Edits to a nanobody against the La protein RRM domain

The target is the RRM domain of human Lupus La protein.

Target sequence: RSVYIKGFPTDATLDDIKEWLEDKGQVLNIQMRRTLHKAFKGSIFVVFDSIESAKKFVETPGQKYKETDLLILFKDD

Starting nanobody, numbered sequentially along the chain rather than by an antibody scheme: QLQLVESGGGLVQAGGSMRLSCAASRNIDNYFFGWHRQAPGKQRELVAWIYRGQIGYADSVKGRFTISRDNTKNTVYLQMNSLKVEDTAVYYCAAIDGYDFEDYWGQGTQVTVSS

Predicted starting complex, target first:
Amino acid sequence: RSVYIKGFPTDATLDDIKEWLEDKGQVLNIQMRRTLHKAFKGSIFVVFDSIESAKKFVETPGQKYKETDLLILFKDD
Amino acid sequence: QLQLVESGGGLVQAGGSMRLSCAASRNIDNYFFGWHRQAPGKQRELVAWIYRGQIGYADSVKGRFTISRDNTKNTVYLQMNSLKVEDTAVYYCAAIDGYDFEDYWGQGTQVTVSS
Repeated sequence: RSVYIKGFPTDATLDDIKEWLEDKGQVLNIQMRRTLHKAFKGSIFVVFDSIESAKKFVETPGQKYKETDLLILFKDD
Repeated sequence: QLQLVESGGGLVQAGGSMRLSCAASRNIDNYFFGWHRQAPGKQRELVAWIYRGQIGYADSVKGRFTISRDNTKNTVYLQMNSLKVEDTAVYYCAAIDGYDFEDYWGQGTQVTVSS
């Protein structure tokens, strides 16, 4: 029930991303991916409360953050 | 380690076209590929991406830029048409391994669009 999402601007904050996710399903955890220097990479892992919630999110077409199409993948491992 | 080498950048007049290439050092079938750009004083932004049968773009380049992949050559392309001065940036090819989500970046290639 984990999802990989890429396409966020690198100046986005955790609060910005939480706000964007509020209407996407019940999210248990958000992991912002960062470099060794703590800079945000523009990608996140999200844990949904169920496989069904994650599947609905991944299968929703055309998702964007602001003006960029997002890459959204199931994290199999 | 996966190595990425960008090529094709340079100077072009507004309205012109340019094609960037990103050559990978090994087979790329399981990798996500993205082109990013960073203009002076701005944050690096994802411009276009390709993963298996899916493609996405930033709104600012839709209809003008086309990303494509040739898996037999381990190469990803960015065709840039109708170039504008605001497209001036260093363009980076990036790849993400679909299994462990490790990031790989090229060194960047400068694209300069003059009016």

All structures and binding changes described here come from computation, not laboratory measurement.

The starting nanobody is the first parent, the design against which a mutant is compared. What does Y57G, in its CDR2, do?

Prediction: The predicted effect is positive, and this mutant becomes the parent. Binder Y57 hydrogen bonds to target D69 through its backbone, and glycine keeps those bonds, which need no side chain. The contacts do not explain why removing the ring helps.

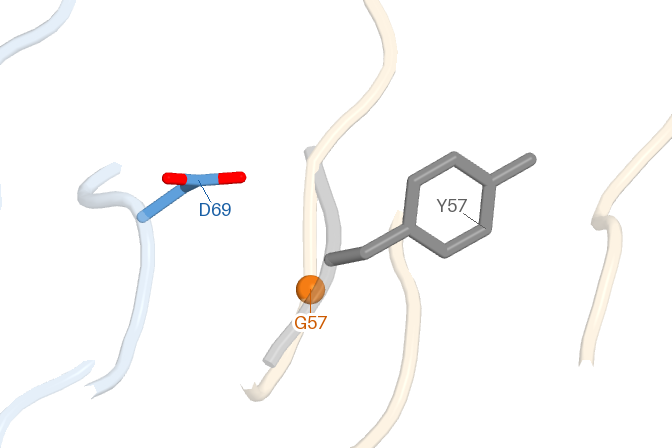
Binder edit Y57G beside target D69, with the old side chain in gray, the new in orange and target residues in blue. Each close-up shows one of several predicted models, with close polar atoms joined by dashes; the discussion ignores those that don't recur across predictions.

How does the parent respond to W49K, also in CDR2?

Prediction: Predicted binding is much weaker, so W49 stays. The tryptophan lies against target L70 and L71 and hydrogen bonds to the backbone of target D69. With lysine, the binder cannot be placed reliably. A flexible, charged chain is probably a poor substitute for a broad ring over these leucines.

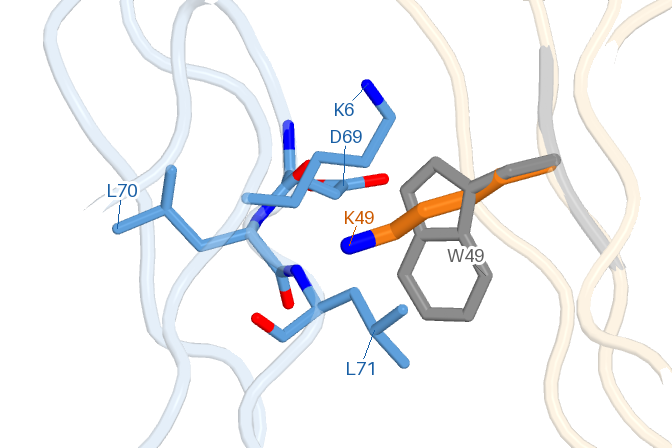
W49K overlaid on the parent's pose, with target K6, D69, L70 and L71.

What happens when D103Q replaces an acid with an amide in CDR3?

Prediction: The edit is predicted to be strongly deleterious and is dropped. Binder D103 forms a salt bridge with target K41, whereas the mutant has no dependable bound arrangement. Glutamine can hydrogen bond but is longer and uncharged, which suggests that the charge pairing matters.

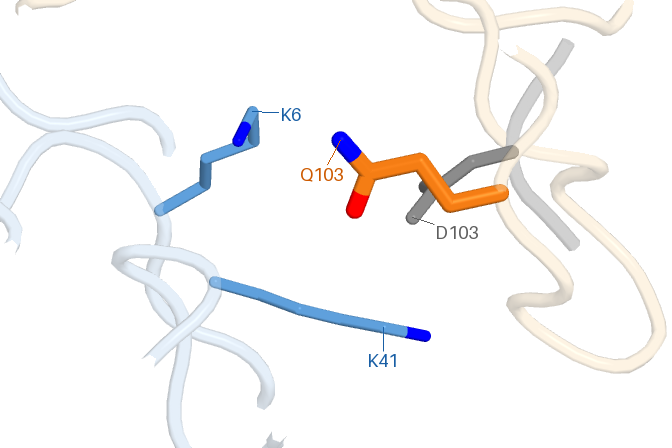
D103Q with target K6 and K41.

Does Y99V, in the same loop, change predicted binding?

Prediction: Predicted binding is essentially unchanged, and the parent keeps Y99. The tyrosine only grazes target D77, and valine makes no consistent contact, so there seems to be little to lose here.

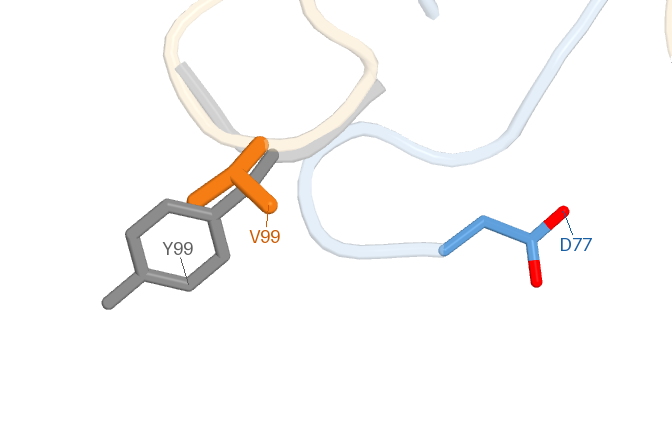
Y99V with target D77.

G98R puts a long, positive side chain into CDR3. What is the effect?

Prediction: Predicted affinity is much higher, and this mutant is the new parent. Glycine had no lasting contact with the target. Arginine rests against target L73 and D77, forms a salt bridge with D77, and hydrogen bonds to the backbone of F74 and K75. Its reach and charged tip appear to secure the end of the target chain, outweighing a lost contact between binder Y51 and target L71.

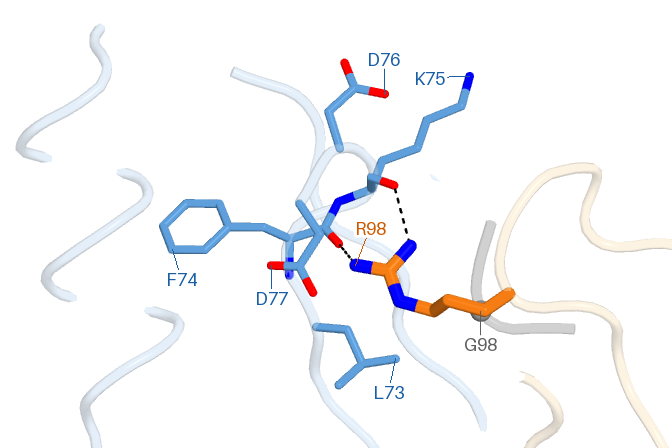
G98R with target L73, F74, K75, D76 and D77.

What follows from adding a hydroxyl in CDR3 with F101Y?

Prediction: Predicted binding is greatly reduced, so F101 is retained. Phenylalanine nestles among target Y4, F45 and K75, with its backbone hydrogen bonded to target R33. Tyrosine merely brushes R33. Binder R98 also loses its bonds to the backbone of target F74 and K75, though new contacts form elsewhere. The site may have no room or partner for the hydroxyl.

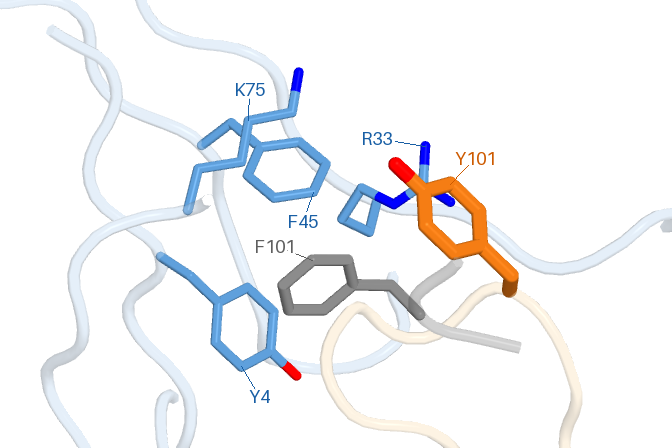
F101Y with target Y4, R33, F45 and K75.

How does G56P in CDR2 fare?

Prediction: The predicted effect is negative, and G56 stays. Glycine lightly touches target D69, while proline meets target P61 in a different binding pose. Proline restricts the backbone and may disturb the neighbouring pairing of binder G57 with target D69.

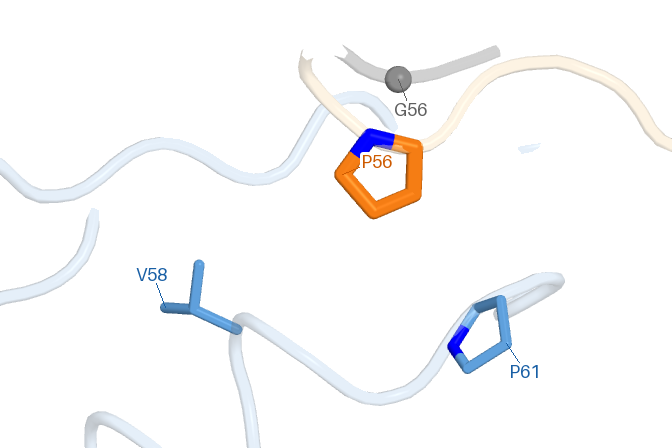
G56P with target V58 and P61, the parent overlaid on the mutant's pose.

What does F32Y do in CDR1?

Prediction: Predicted affinity is lower, and the edit is set aside. Binder F32 contacts target Y4, K6, L71 and L73, but tyrosine keeps only the leucines. The more polar ring may have to shift to accommodate its hydroxyl.

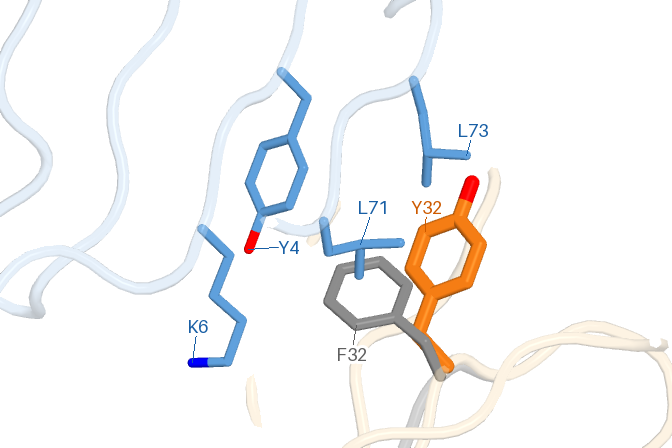
F32Y with target Y4, K6, L71 and L73.

W49L exchanges an aromatic side chain in CDR2 for an aliphatic one. What results?

Prediction: The predicted effect is strongly negative, leaving the parent in place. No reliable complex emerges. Leucine is hydrophobic, but it offers less surface to target L70 and L71 and cannot supply tryptophan's hydrogen bond to the D69 backbone. Hydrophobicity alone appears insufficient.

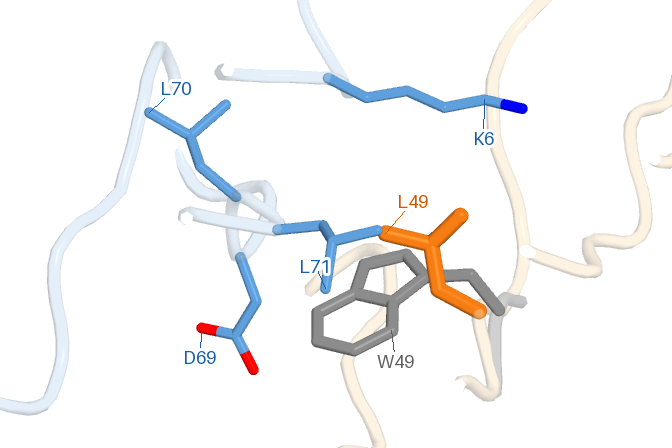
W49L with target K6, D69, L70 and L71.

What does W49K do now that the parent carries R98?

Prediction: Predicted binding is again far weaker, and W49 is kept. The mutant's position on the target is uncertain. The added CDR3 contacts apparently cannot make up for removing tryptophan from target D69, L70 and L71.

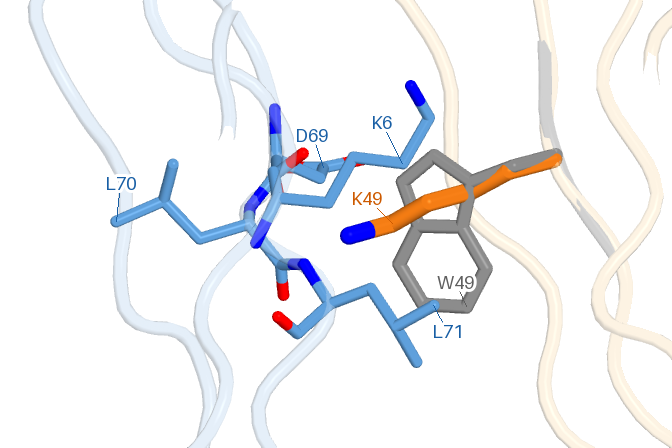
W49K laid onto the parent's pose, with target K6, D69, L70 and L71.

How does R98H in CDR3 compare with the parent?

Prediction: Histidine is predicted to be deleterious, so R98 remains. The salt bridge to target D77 and the bonds to the F74 and K75 backbone give way to glancing contact with target L73, F74 and D76. Histidine is shorter and mostly neutral, which probably keeps it from doing arginine's job.

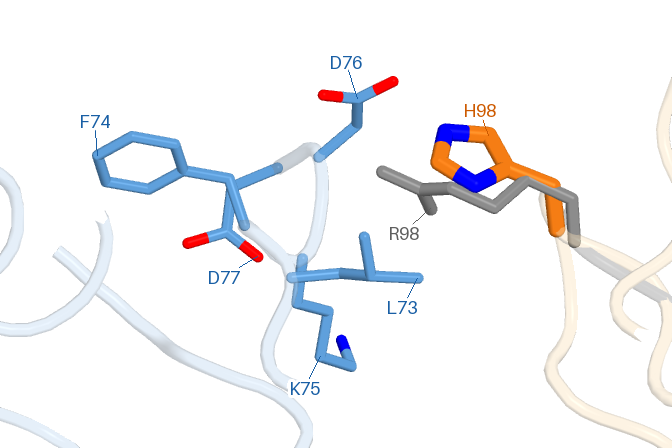
R98H with target L73 through D77.

What is the effect of A58H in CDR2?

Prediction: Predicted binding is improved, and H58 joins G57 and R98 in the parent. Alanine only skims target E67 and T68, whereas histidine settles against E67. A larger, polar ring plausibly suits the space beside this acidic loop.

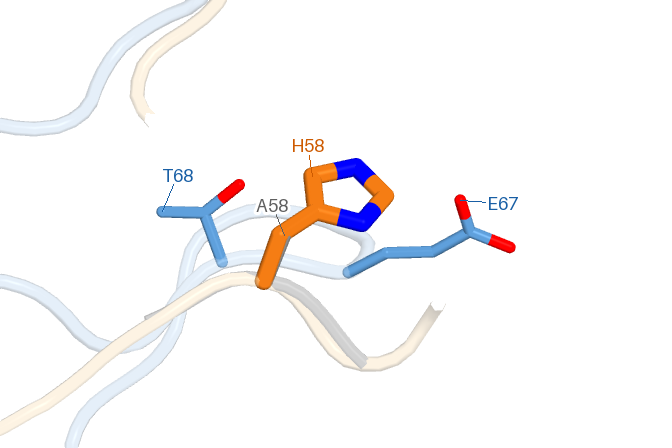
A58H with target E67 and T68.

What happens when F32Y in CDR1 is combined with G56K in CDR2?

Prediction: Predicted affinity is far lower, and neither edit is kept. In the parent, F32 lies against target L71 and G56 sits at the edge of target D69. The mutant yields no trustworthy pose. F32Y was unfavorable alone in an earlier parent, but G56K has not been isolated, so the loss cannot be divided between them.

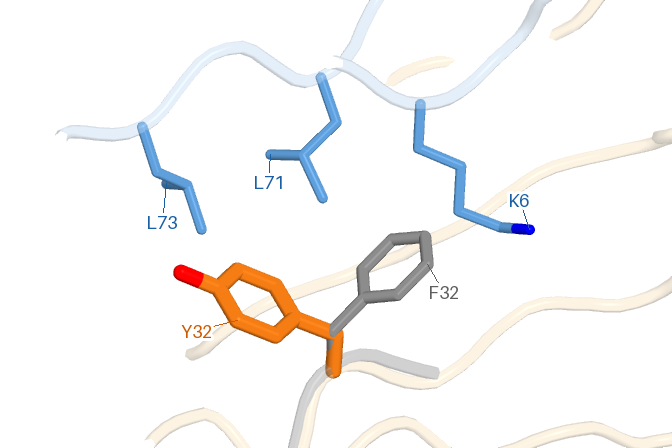
F32Y overlaid on the parent's pose, with target K6, L71 and L73.

How does F101Y behave in the parent that includes H58?

Prediction: Once more the predicted effect is strongly negative, and F101 stays. The ring's packing against target Y4, F45 and K75 disappears, leaving a faint contact with R33. Binder Y99 moves onto target K75, and binder D100 onto target Y4 and R33. This suggests that CDR3 rearranges instead of fitting the hydroxyl into the original site.

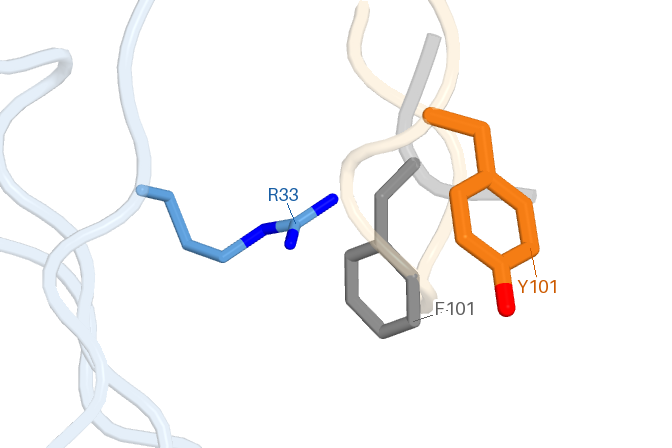
F101Y with target R33, the parent overlaid on the mutant's pose.

I96L moves a side-chain branch in CDR3. What does that do?

Prediction: Predicted binding is weaker, so the parent keeps I96. Isoleucine contacts target K6, while leucine contacts target Y4. Binder L46 also loses its packing against target K6, as does binder D103 against target K41. Since the two side chains are the same size, shape is the likely cause.

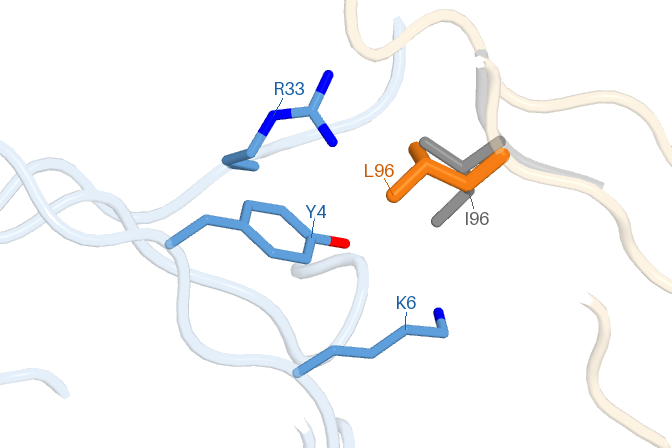
I96L with target Y4, K6 and R33.

What comes of making I96P and R98L together in CDR3?

Prediction: The pair is predicted to be highly deleterious and is discarded. Proline scarcely reaches target K6, where isoleucine packed. Leucine only grazes target L73 and lacks arginine's bonds to F74, K75 and D77. The backbone of binder F101 also releases target R33. Both lost polar contacts and an altered loop could contribute.

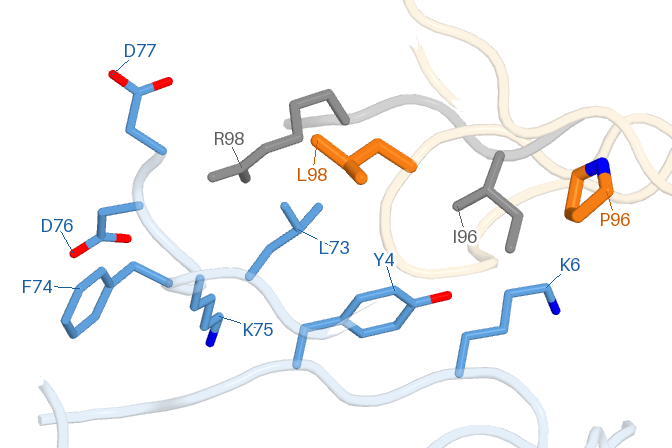
I96P and R98L with target Y4, K6 and L73 through D77.

How does the CDR3 combination of I96W and D103Q fare?

Prediction: Predicted binding is sharply reduced, and the parent stands. Tryptophan still contacts target K6, but glutamine loses the salt bridge to target K41 and only brushes it and T35. Binder F101 also leaves target Y4. D103Q alone was very unfavorable earlier, so this result says little about tryptophan itself.

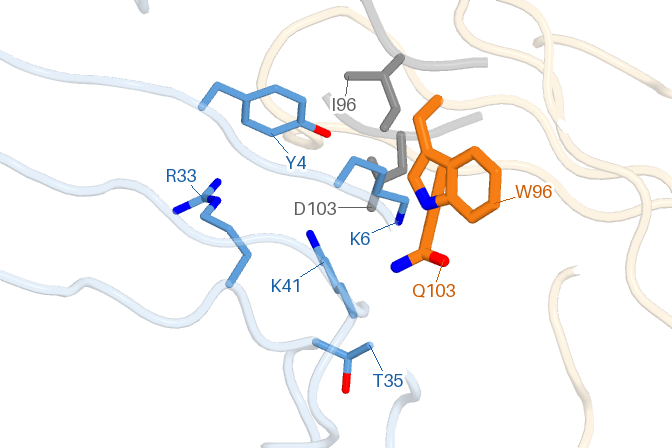
I96W and D103Q with target Y4, K6, R33, T35 and K41.

What happens with G57Y in CDR2 and I96V in CDR3 together?

Prediction: Predicted binding is stronger, and both edits are kept. The restored Y57 makes the same backbone bonds to target D69 as glycine did. Valine gives up isoleucine's packing against target K6 and lightly touches target Y4. These contacts do not explain the gain. Glycine was preferred at 57 in the starting design, but I96V was not tested alone, so neither edit can take the credit.

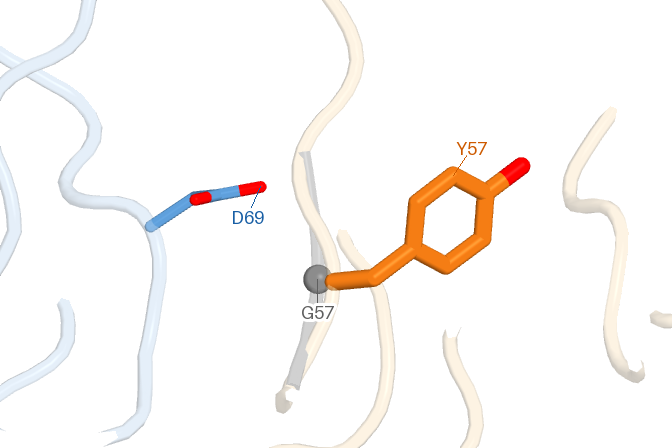
G57Y with target D69.

This last mutant is the best design overall. It differs from the start by A58H, I96V and G98R, with much stronger predicted binding and a confidently modelled interface.

Final sequence: QLQLVESGGGLVQAGGSMRLSCAASRNIDNYFFGWHRQAPGKQRELVAWIYRGQIGYHDSVKGRFTISRDNTKNTVYLQMNSLKVEDTAVYYCAAVDRYDFEDYWGQGTQVTVSS

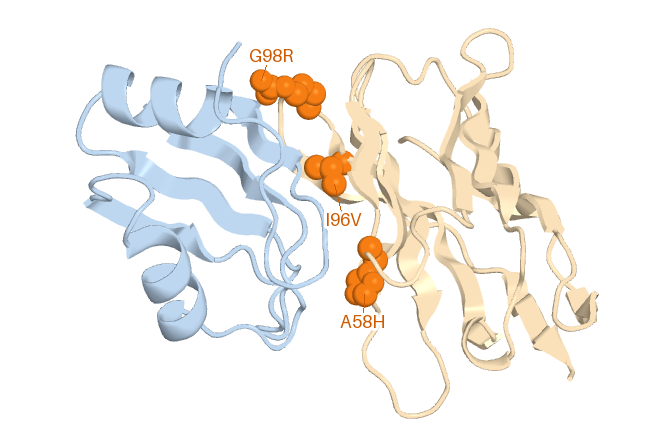
The final complex, with the target in pale blue, the binder in pale orange and side chains that differ from the start as orange spheres.

Against this target, the predictions favor aromatic side chains over the strands. Binder W49 covers target L70 and L71 while bonding to the D69 backbone, binder F101 sits among target Y4, F45 and K75, and binder F32 meets target Y4, L71 and L73. Around these, they favor complementary charges: binder R98 for target D77 and the nearby backbone, and binder D103 for target K41.

Along the target's acidic loop, the predictions prefer histidine to alanine at binder position 58, while position 57 bonds through its backbone with either glycine or tyrosine. Binder D59 and K62 form salt bridges with target K64 and D69 respectively, though neither was varied. The best design has a small, branched valine at 96, and valine is tolerated at 99.

The binder edits that the predictions argue against are tyrosine at 32 or 101, lysine or leucine at 49, proline at 56, leucine at 96, and the tested replacements that give up the charge at 98 or 103.